Nanobody replacements against a Sulfolobaceae CobQ/CobB/MinD/ParA domain protein

The target was a CobQ/CobB/MinD/ParA nucleotide binding domain-containing protein from Sulfolobaceae.

Target sequence: MTTNIVRVLSIKGGVGKSSIAYALARTISASGYKVLFLDMDNLHTISRVLGVKDCELTYVRDLFVFACDDFSKISFTNYEYVIIDTYSGISSETLSVIKGDLIYNIFISDFSSIDNSLSYIKEWNGKRSINFLVVNMVIVEDNEYDILLRKFFDSLALKSNVKINKVFLFFFDENYYGSYKVDLNHIELLASYVLGGIGESDP

Starting nanobody, numbered sequentially: QVQLQESGGGLVEAGGSLRLSCLGSGLFPLIRTAGWFRQAPGKEREFVASIKRRGGSTNYADSVKGRFTISRDNAKNTVYLQMSSLKPEDTAVYYCAGELPRKRTVWGQGTQVTVSS

Predicted starting complex, target first:
């Protein structure tokens, strides 16, 4: 059994990281995989909502949840996917102790912080991983603008000398504004790339 | 969006064999359980076989047990139905189907199988 480590990362708070991480874990579990949600967020908000006590491995809503930084109490090889909700600005060195057969980094940004996010992603260059960038809360315009925007982010990643395997645009939707809810269609697309095993990027 | 495309249907003599393929694209990796259904003219669509992603467990309708084999190649996003010892009553349009999260089912457009006596 392979263990895939999926690290959900951001340089700053308020970009929807924890909501995306949890929704992704739920979606992968709903697809028939054994999933651990490792809550390393500073406030453990998702785990508190679920009623999970710190450092107690708990099965709730079809998901194994562990809200703890002490990994001696858990074996990651018992899971097919480990989804890690990290605190903002966490270093690659801090996460290096978590081993798996495949490593995915999902960097969450909004449009206003994209330059800081790219600088942060650059700190992860040279690591063996598949890297995704999610730009959240993108304003929906028209098809021409969306095409230009995708070209813009592709060019920006290339110019910034960062290793990004795919950029995802998560469009703003008034129906989700001011809530923890995410557009599950966006999450399912992201999950399909994680589950599809896109070729690992060379270090 | 998941799209399922069947192929491999055709005309075959009774007692013959045929292999159906179902190629998935888009969100196919989200499909927990994939399967085959069939619909003969004037009849309701009926279950034929299913296979789960995890563990590879299979299920078959009684009418096809021992004659049909379902398999799945997750690396190729493909589901197969190997049909043997075909009978005229196996004549139908065969549909590939997949179970997506949130209780959704996706269907292919179907492929005709005709078994001559």
């Amino acid at each position: 059994m392979t263990t895939n480590i999926v690290r959900v990362l951001s340089i700053k708070g308020g970009v929807g990281k924890s909501s995306i991480a949890y929704a992704l874990a739920r979606t992968i579990s709903a697809s028939g995989y054994k999933v651990l949600f490792l809550d390393m967020d500073n406030l453990h908000t998702i785990s508190r909502v679920l009623g999970v006590k710190d450092c107690e491995l708990t099965y709730v809503r079809d998901l194994f949840v562990f809200a703890c930084d002490d990994f001696s109490k858990i074996s990651f090889t018992n899971y097919e996917y480990v989804i890690i909700d990290t605190y903002s600005g966490i270093s690659s060195e801090t996460l290096s102790v978590i081993k798996g057969d495949l490593i995915y980094n999902i960097f969450i940004s909004d449009f206003s912080s994209i330059d800081n996010s790219l600088s942060y992603i650059k700190e992860w260059n040279g690591k063996r991983s598949i890297n995704f960038l999610v730009v959240n809360m993108v304003i929906v315009e028209d098809n021409e603008y969306d095409i230009l925007l995708r070209k813009f982010f592709d060019s920006l990643a290339l110019k910034s000398n960062v290793k990004i395997n795919k950029v995802f645009l998560f469009f703003f939707d008034e129906n989700y504004y001011g809530s923890y809810k995410v557009d599950l269609n966006h999450i399912e697309l992201l999950a399909s790339y994680v589950l599809g095993g896109i070729g690992e990027s060379d270090p | 969006q998941v799209q399922l495309q069947e192929s491999g249907g055709g005309l075959v003599e009774a007692g013959g064999s045929l292999r159906l393929s179902c190629l998935g694209s888009g969100l196919f990796p989200l499909i927990r359980t994939a399967g085959w259904f069939r619909q003969a003219p004037g009849k309701e669509r009926e279950f034929v076989a299913s296979i789960k992603r995890r563990g590879g467990s299979t299920n078959y309708a009684d009418s096809v047990k021992g004659r049909f084999t379902i398999s799945r190649d997750n690396a190729k996003n493909t589901v197969y139905l190997q049909m043997s010892s075909l009978k005229p009553e196996d004549t139908a349009v065969y549909y590939c189907a997949g179970e997506l999260p949130r209780k959704r089912t996706v269907w292919g457009q179907g492929t005709q199988v005709t078994v001559s006596s």

Every structure and binding outcome here was predicted, with no experimental measurement behind it.

1. With valine in place of Thr105, the modelled complex seemed about as tightly bound as before. Neither side chain at this binder CDR3 position kept in contact with the target, so losing the hydroxyl probably mattered little. The starting design remained the incumbent.

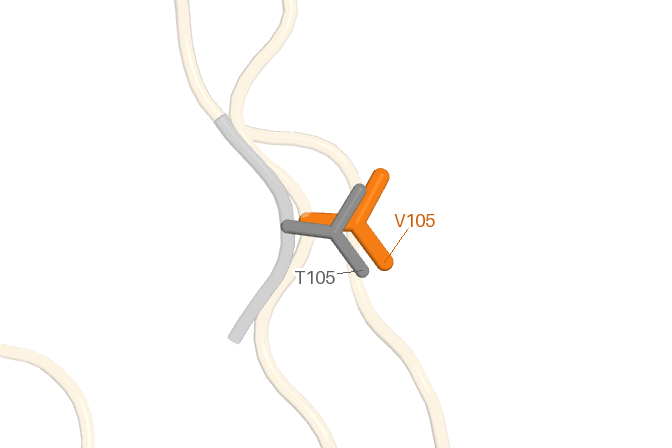
Valine in place of Thr105, with the old side chain gray and the new one orange; target residues, blue in close-ups, are too distant to appear. These views use one predicted model apiece and draw its polar contacts as dashes; only those that persist from model to model count as bonds in the text.

2. Carrying valine in place of both Ile31 and Ala34, tryptophan in place of Arg102 and aspartate in place of Lys103, the binder was predicted to attach more firmly. Of these positions, only 102 in CDR3 steadily engaged the target. Arginine had met target Leu184, hydrogen-bonded to Asn185 and paired with Glu188; tryptophan lay against Ala30 and Leu184. Binder Arg53 also lost hold of target Tyr33. Extra nonpolar burial may have outweighed the lost polar bonds, but no replacement was isolated. All four were carried forward.

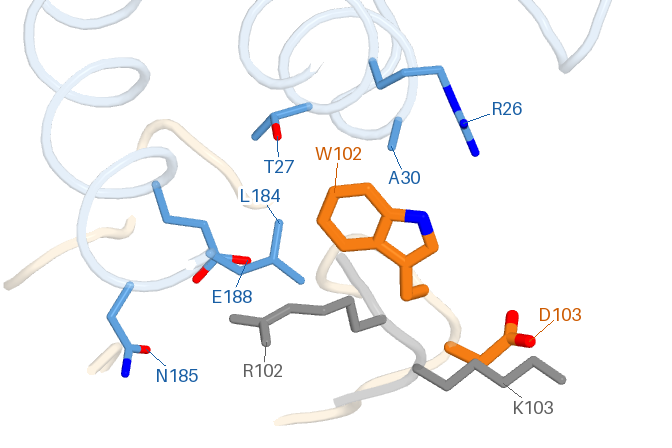
Tryptophan in place of Arg102 and aspartate in place of Lys103, with target Ala30, Leu184, Asn185 and Glu188.

3. Next came phenylalanine in place of Leu30 and leucine in place of Arg54. Predicted call: greatly reduced binding. Leu30 in CDR1 had rested against target Glu188 and Ala191, with a backbone hydrogen bond to Ser31, while Arg54 in CDR2 had formed a salt bridge with target Glu80. The variant could not be placed reliably, which left the cause open, and the incumbent stayed.

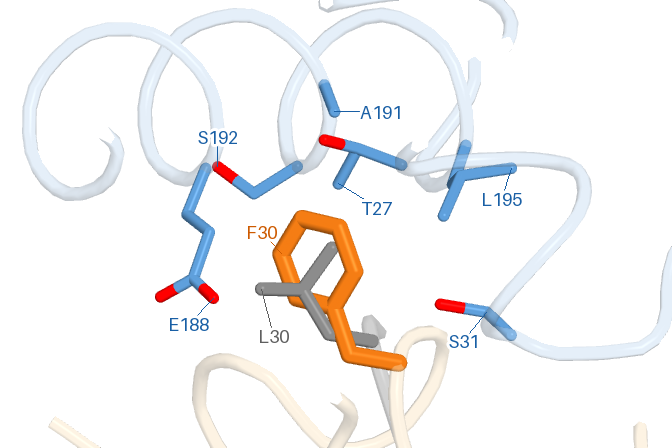
Phenylalanine in place of Leu30, with target Ser31, Glu188 and Ala191.

4. For valine in place of Pro29, the computed verdict was favorable. Both residues touched target Ser192 and Leu195, so the differences lay elsewhere. Binder Arg53 and Arg54 gained hydrogen bonds to the target backbone at Ser31 and Gly32, respectively, and binder Pro101 reached target Thr27. Some packing against target Ala30, Glu80 and Ala191 was lost. Removing proline's backbone constraint may have let CDR1 and its neighbors settle better. This variant became the incumbent.

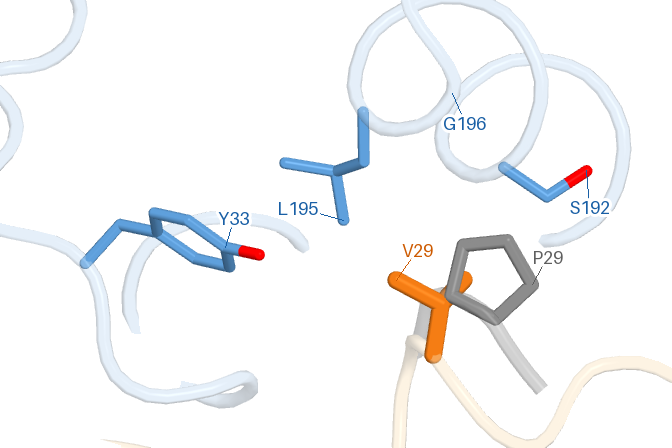
Valine in place of Pro29, with target Ser192 and Leu195.

5. With aspartate in place of Arg32, the modelled complex seemed far more loosely bound. This CDR1 position still lay against target Ser31 and Gly32, but its salt bridge to Asp62 was gone. Exchanging an attractive charge pair for two nearby acids was the likely cost, and the incumbent kept its arginine.

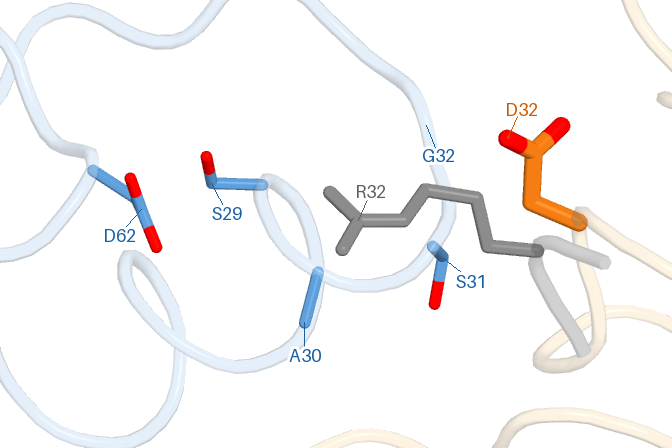
Aspartate in place of Arg32, with target Ser31, Gly32 and Asp62.

6. Carrying tyrosine in place of Arg32, the binder was expected to attach much less firmly. No dependable binding arrangement emerged, and the replacement was dropped. Tyrosine is large but neutral, which suggested that merely avoiding repulsion from target Asp62 was not enough.

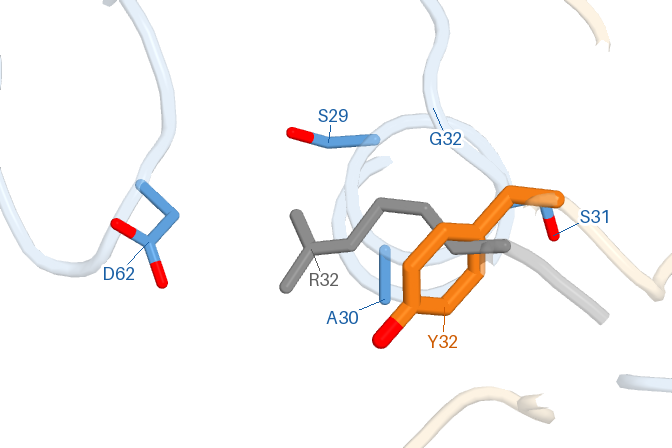
Tyrosine in place of Arg32, with target Ser31, Gly32 and Asp62.

7. This trial put tyrosine in place of Val29 and leucine in place of Val31. Predicted call: much weaker binding. Tyrosine kept target Leu195 but left Ser192 for Gly196 and Glu200, and binder Arg53 lost its hydrogen bond to the backbone of target Ser31. Binder position 31 only grazed Ser31 either way. The ring may have been too bulky for valine's spot, though leucine could also have disturbed the loop. Neither was kept.

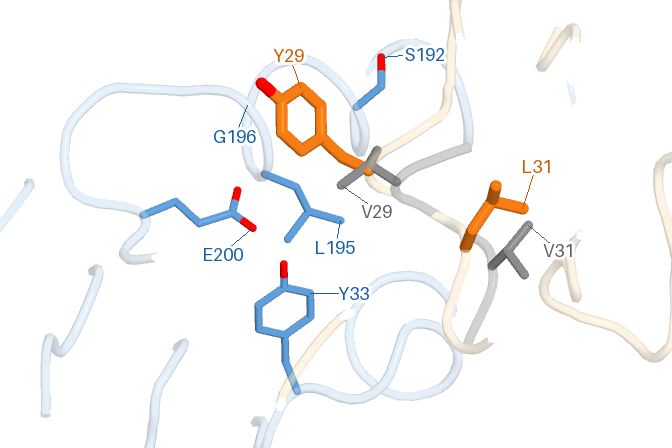
Tyrosine in place of Val29 and leucine in place of Val31, with target Ser192, Leu195, Gly196 and Glu200.

8. For asparagine in place of Leu30 and histidine in place of Arg54, the computed verdict was strongly unfavorable. Leu30 had leaned on target Glu188, and Arg54 had engaged target Gly32, Tyr33 and Glu80. The pair removed a nonpolar side chain and a reliable positive charge, but without a trustworthy model of the complex, neither loss could be singled out. The incumbent stood.

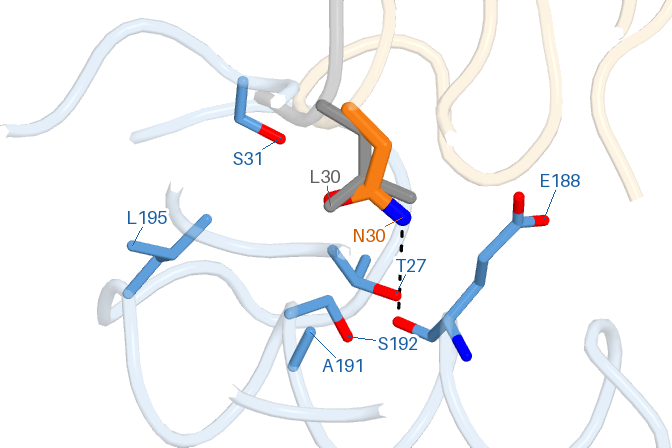
Asparagine in place of Leu30, with target Ser31, Glu188 and Ala191.

9. With valine in place of Leu27, proline in place of Val29, threonine in place of Leu30 and glutamate in place of Arg104, the predicted complex seemed far looser. All four original residues had contacted the target helix that includes Glu188, Leu189, Ser192 and Leu195. The new geometry was uncertain, but shortening the leucines, undoing trial 4 and reversing the charge that paired with target Glu188 could each have hurt. None was retained.

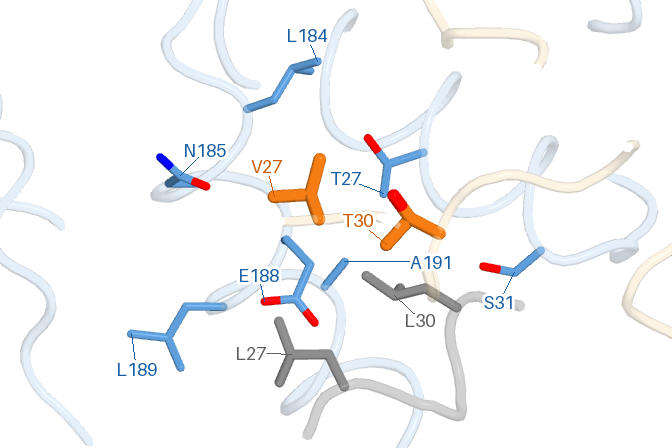
Threonine in place of Leu30 and valine in place of Leu27, with target Ser31, Glu188 and Leu189.

10. Carrying tyrosine in place of Arg32 and leucine in place of Trp102, the binder was predicted to hold far less firmly. In the incumbent, Trp102 sat against target Ala23, Arg26 and Leu184 and hydrogen-bonded to Thr27, a bond leucine's side chain cannot make. The variant found no convincing placement and was discarded. Since Tyr32 alone had already been very costly, this said little about Leu102.

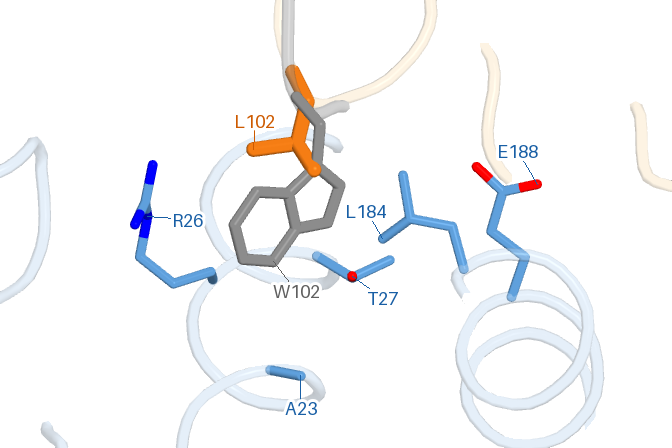
Leucine in place of Trp102, with target Ala23, Arg26, Thr27 and Leu184.

11. Next was serine in place of Pro101. Predicted call: reduced binding. The proline ring in CDR3 had fitted against target Thr27 and Ala30, whereas serine only brushed those residues and Glu188. A poorer fit and a more flexible loop were both plausible causes. Proline stayed.

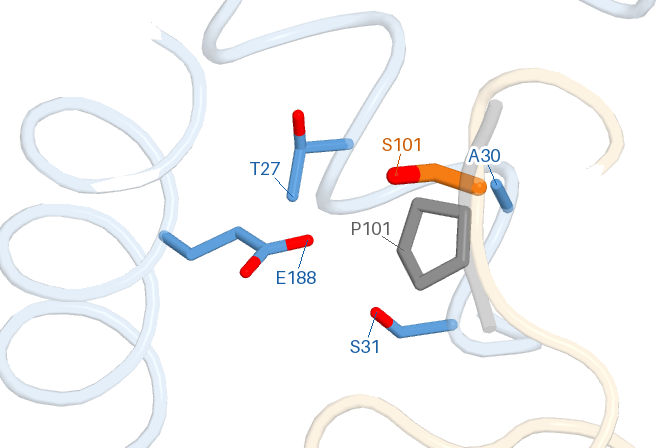
Serine in place of Pro101, with target Thr27, Ala30 and Glu188.

12. For lysine in place of Arg53, the computed verdict was about neutral. Arginine had hydrogen-bonded to the backbone of target Ser31, while lysine kept the charge but made no lasting contact. That bond apparently contributed little, and the incumbent was unchanged.

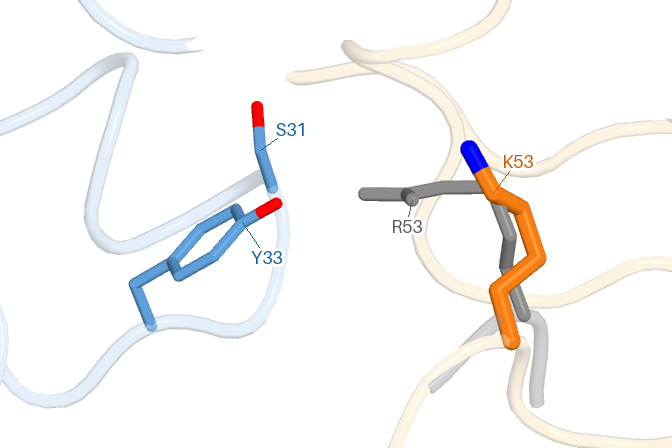
Lysine in place of Arg53, with target Ser31 and Tyr33.

13. With methionine in place of Arg32, the modelled complex seemed much more loosely bound. Methionine is long and flexible like arginine but cannot form a salt bridge with target Asp62. Although the variant's position on the target was unresolved, a need for positive charge fitted all three replacements tried here. Arginine was kept.

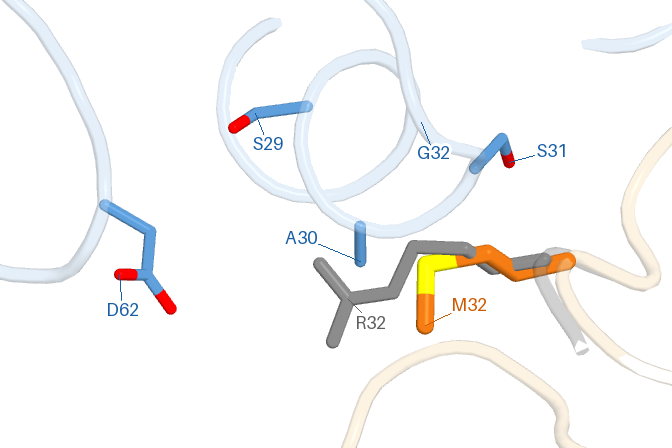
Methionine in place of Arg32, with target Ser31, Gly32 and Asp62.

14. Carrying leucine in place of Arg54 and aspartate in place of Gly55, the binder was expected to attach more firmly. Leucine nestled against target Gly32 and Tyr33, giving up the Glu80 salt bridge and the hydrogen bond to Gly32. Binder Arg53 lost its bond to target Ser31, and binder Asp55, like the glycine, made no steady contact. Nonpolar packing may have suited this spot, but the contacts did not fully explain the gain. Both replacements entered the incumbent. In hindsight, Phe30 became the likelier problem in trial 3.

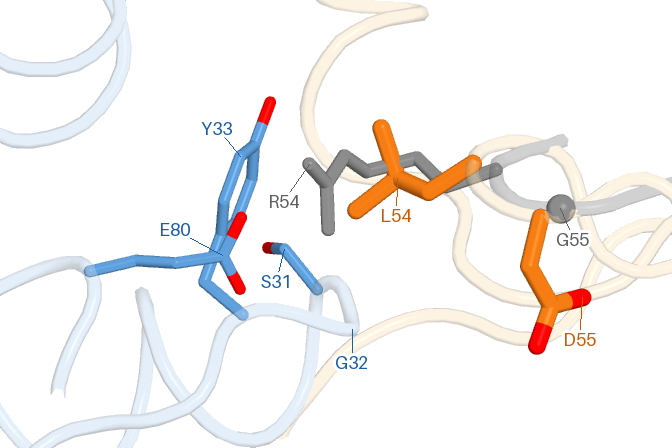
Leucine in place of Arg54 and aspartate in place of Gly55, with target Gly32, Tyr33 and Glu80.

15. This trial combined tryptophan in place of Val31, tyrosine in place of Arg53, glutamine in place of Leu54 and arginine in place of Trp102. Predicted call: sharply reduced binding. Val31 and Arg53 had only skimmed the target, whereas Leu54 had covered target Gly32 and Tyr33, and Trp102 had spanned target Ala23, Arg26 and Leu184. Added bulk or lost packing could have been responsible, but the model was too uncertain to tell. The incumbent remained.

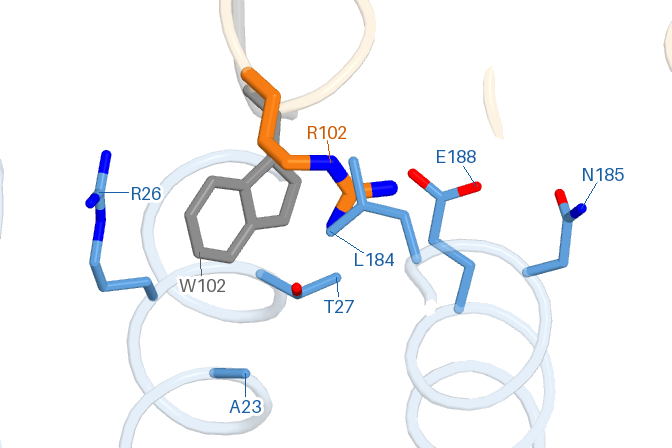
Arginine in place of Trp102, overlaid on the earlier design's pose, with target Ala23, Arg26, Thr27 and Leu184.

16. For methionine in place of Pro101, the computed verdict was unfavorable. Methionine kept target Thr27 and Ala30 and added Arg26, but neighboring binder Trp102 lost target Ala23, Arg26 and its hydrogen bond to Thr27. Together with the serine result, this suggested that compact, rigid proline filled its spot while leaving room for tryptophan. Methionine was not adopted.

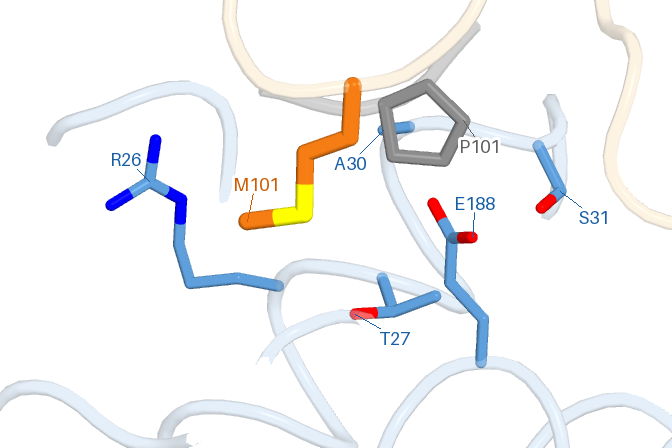
Methionine in place of Pro101, with target Arg26, Thr27 and Ala30.

The best design was the incumbent from trial 14, which differed from the start by Val29, Val31, Val34, Leu54, Asp55, Trp102 and Asp103. Its predicted binding was far better than the starting design's, with moderate confidence in the modelled interface.

Final sequence: QVQLQESGGGLVEAGGSLRLSCLGSGLFVLVRTVGWFRQAPGKEREFVASIKRLDGSTNYADSVKGRFTISRDNAKNTVYLQMSSLKPEDTAVYYCAGELPWDRTVWGQGTQVTVSS

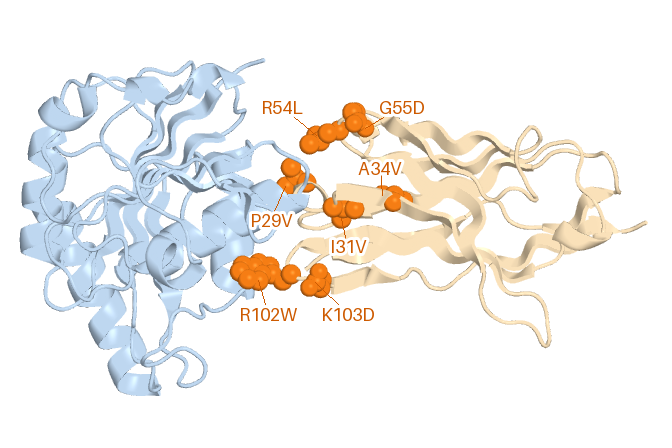
The whole final complex, with the target pale blue, the binder pale orange and side chains that differ from the start as orange spheres.

The predictions most clearly favored arginine at binder position 32, facing target Asp62; proline at 101, against target Thr27 and Ala30; and valine over proline at 29, beside target Ser192 and Leu195. With support only from combined replacements, they also favored tryptophan at 102 among target Ala23, Arg26, Thr27 and Leu184, leucine at 54 against target Gly32 and Tyr33, and keeping binder Leu27, Leu30 and Arg104 around target Glu188. Binder positions 53 and 105 tolerated conservative changes. The predictions argued against removing the positive charge at 32, against serine or methionine at 101 and, less certainly, against aromatic bulk at 29 or 30 and small polar side chains at 30.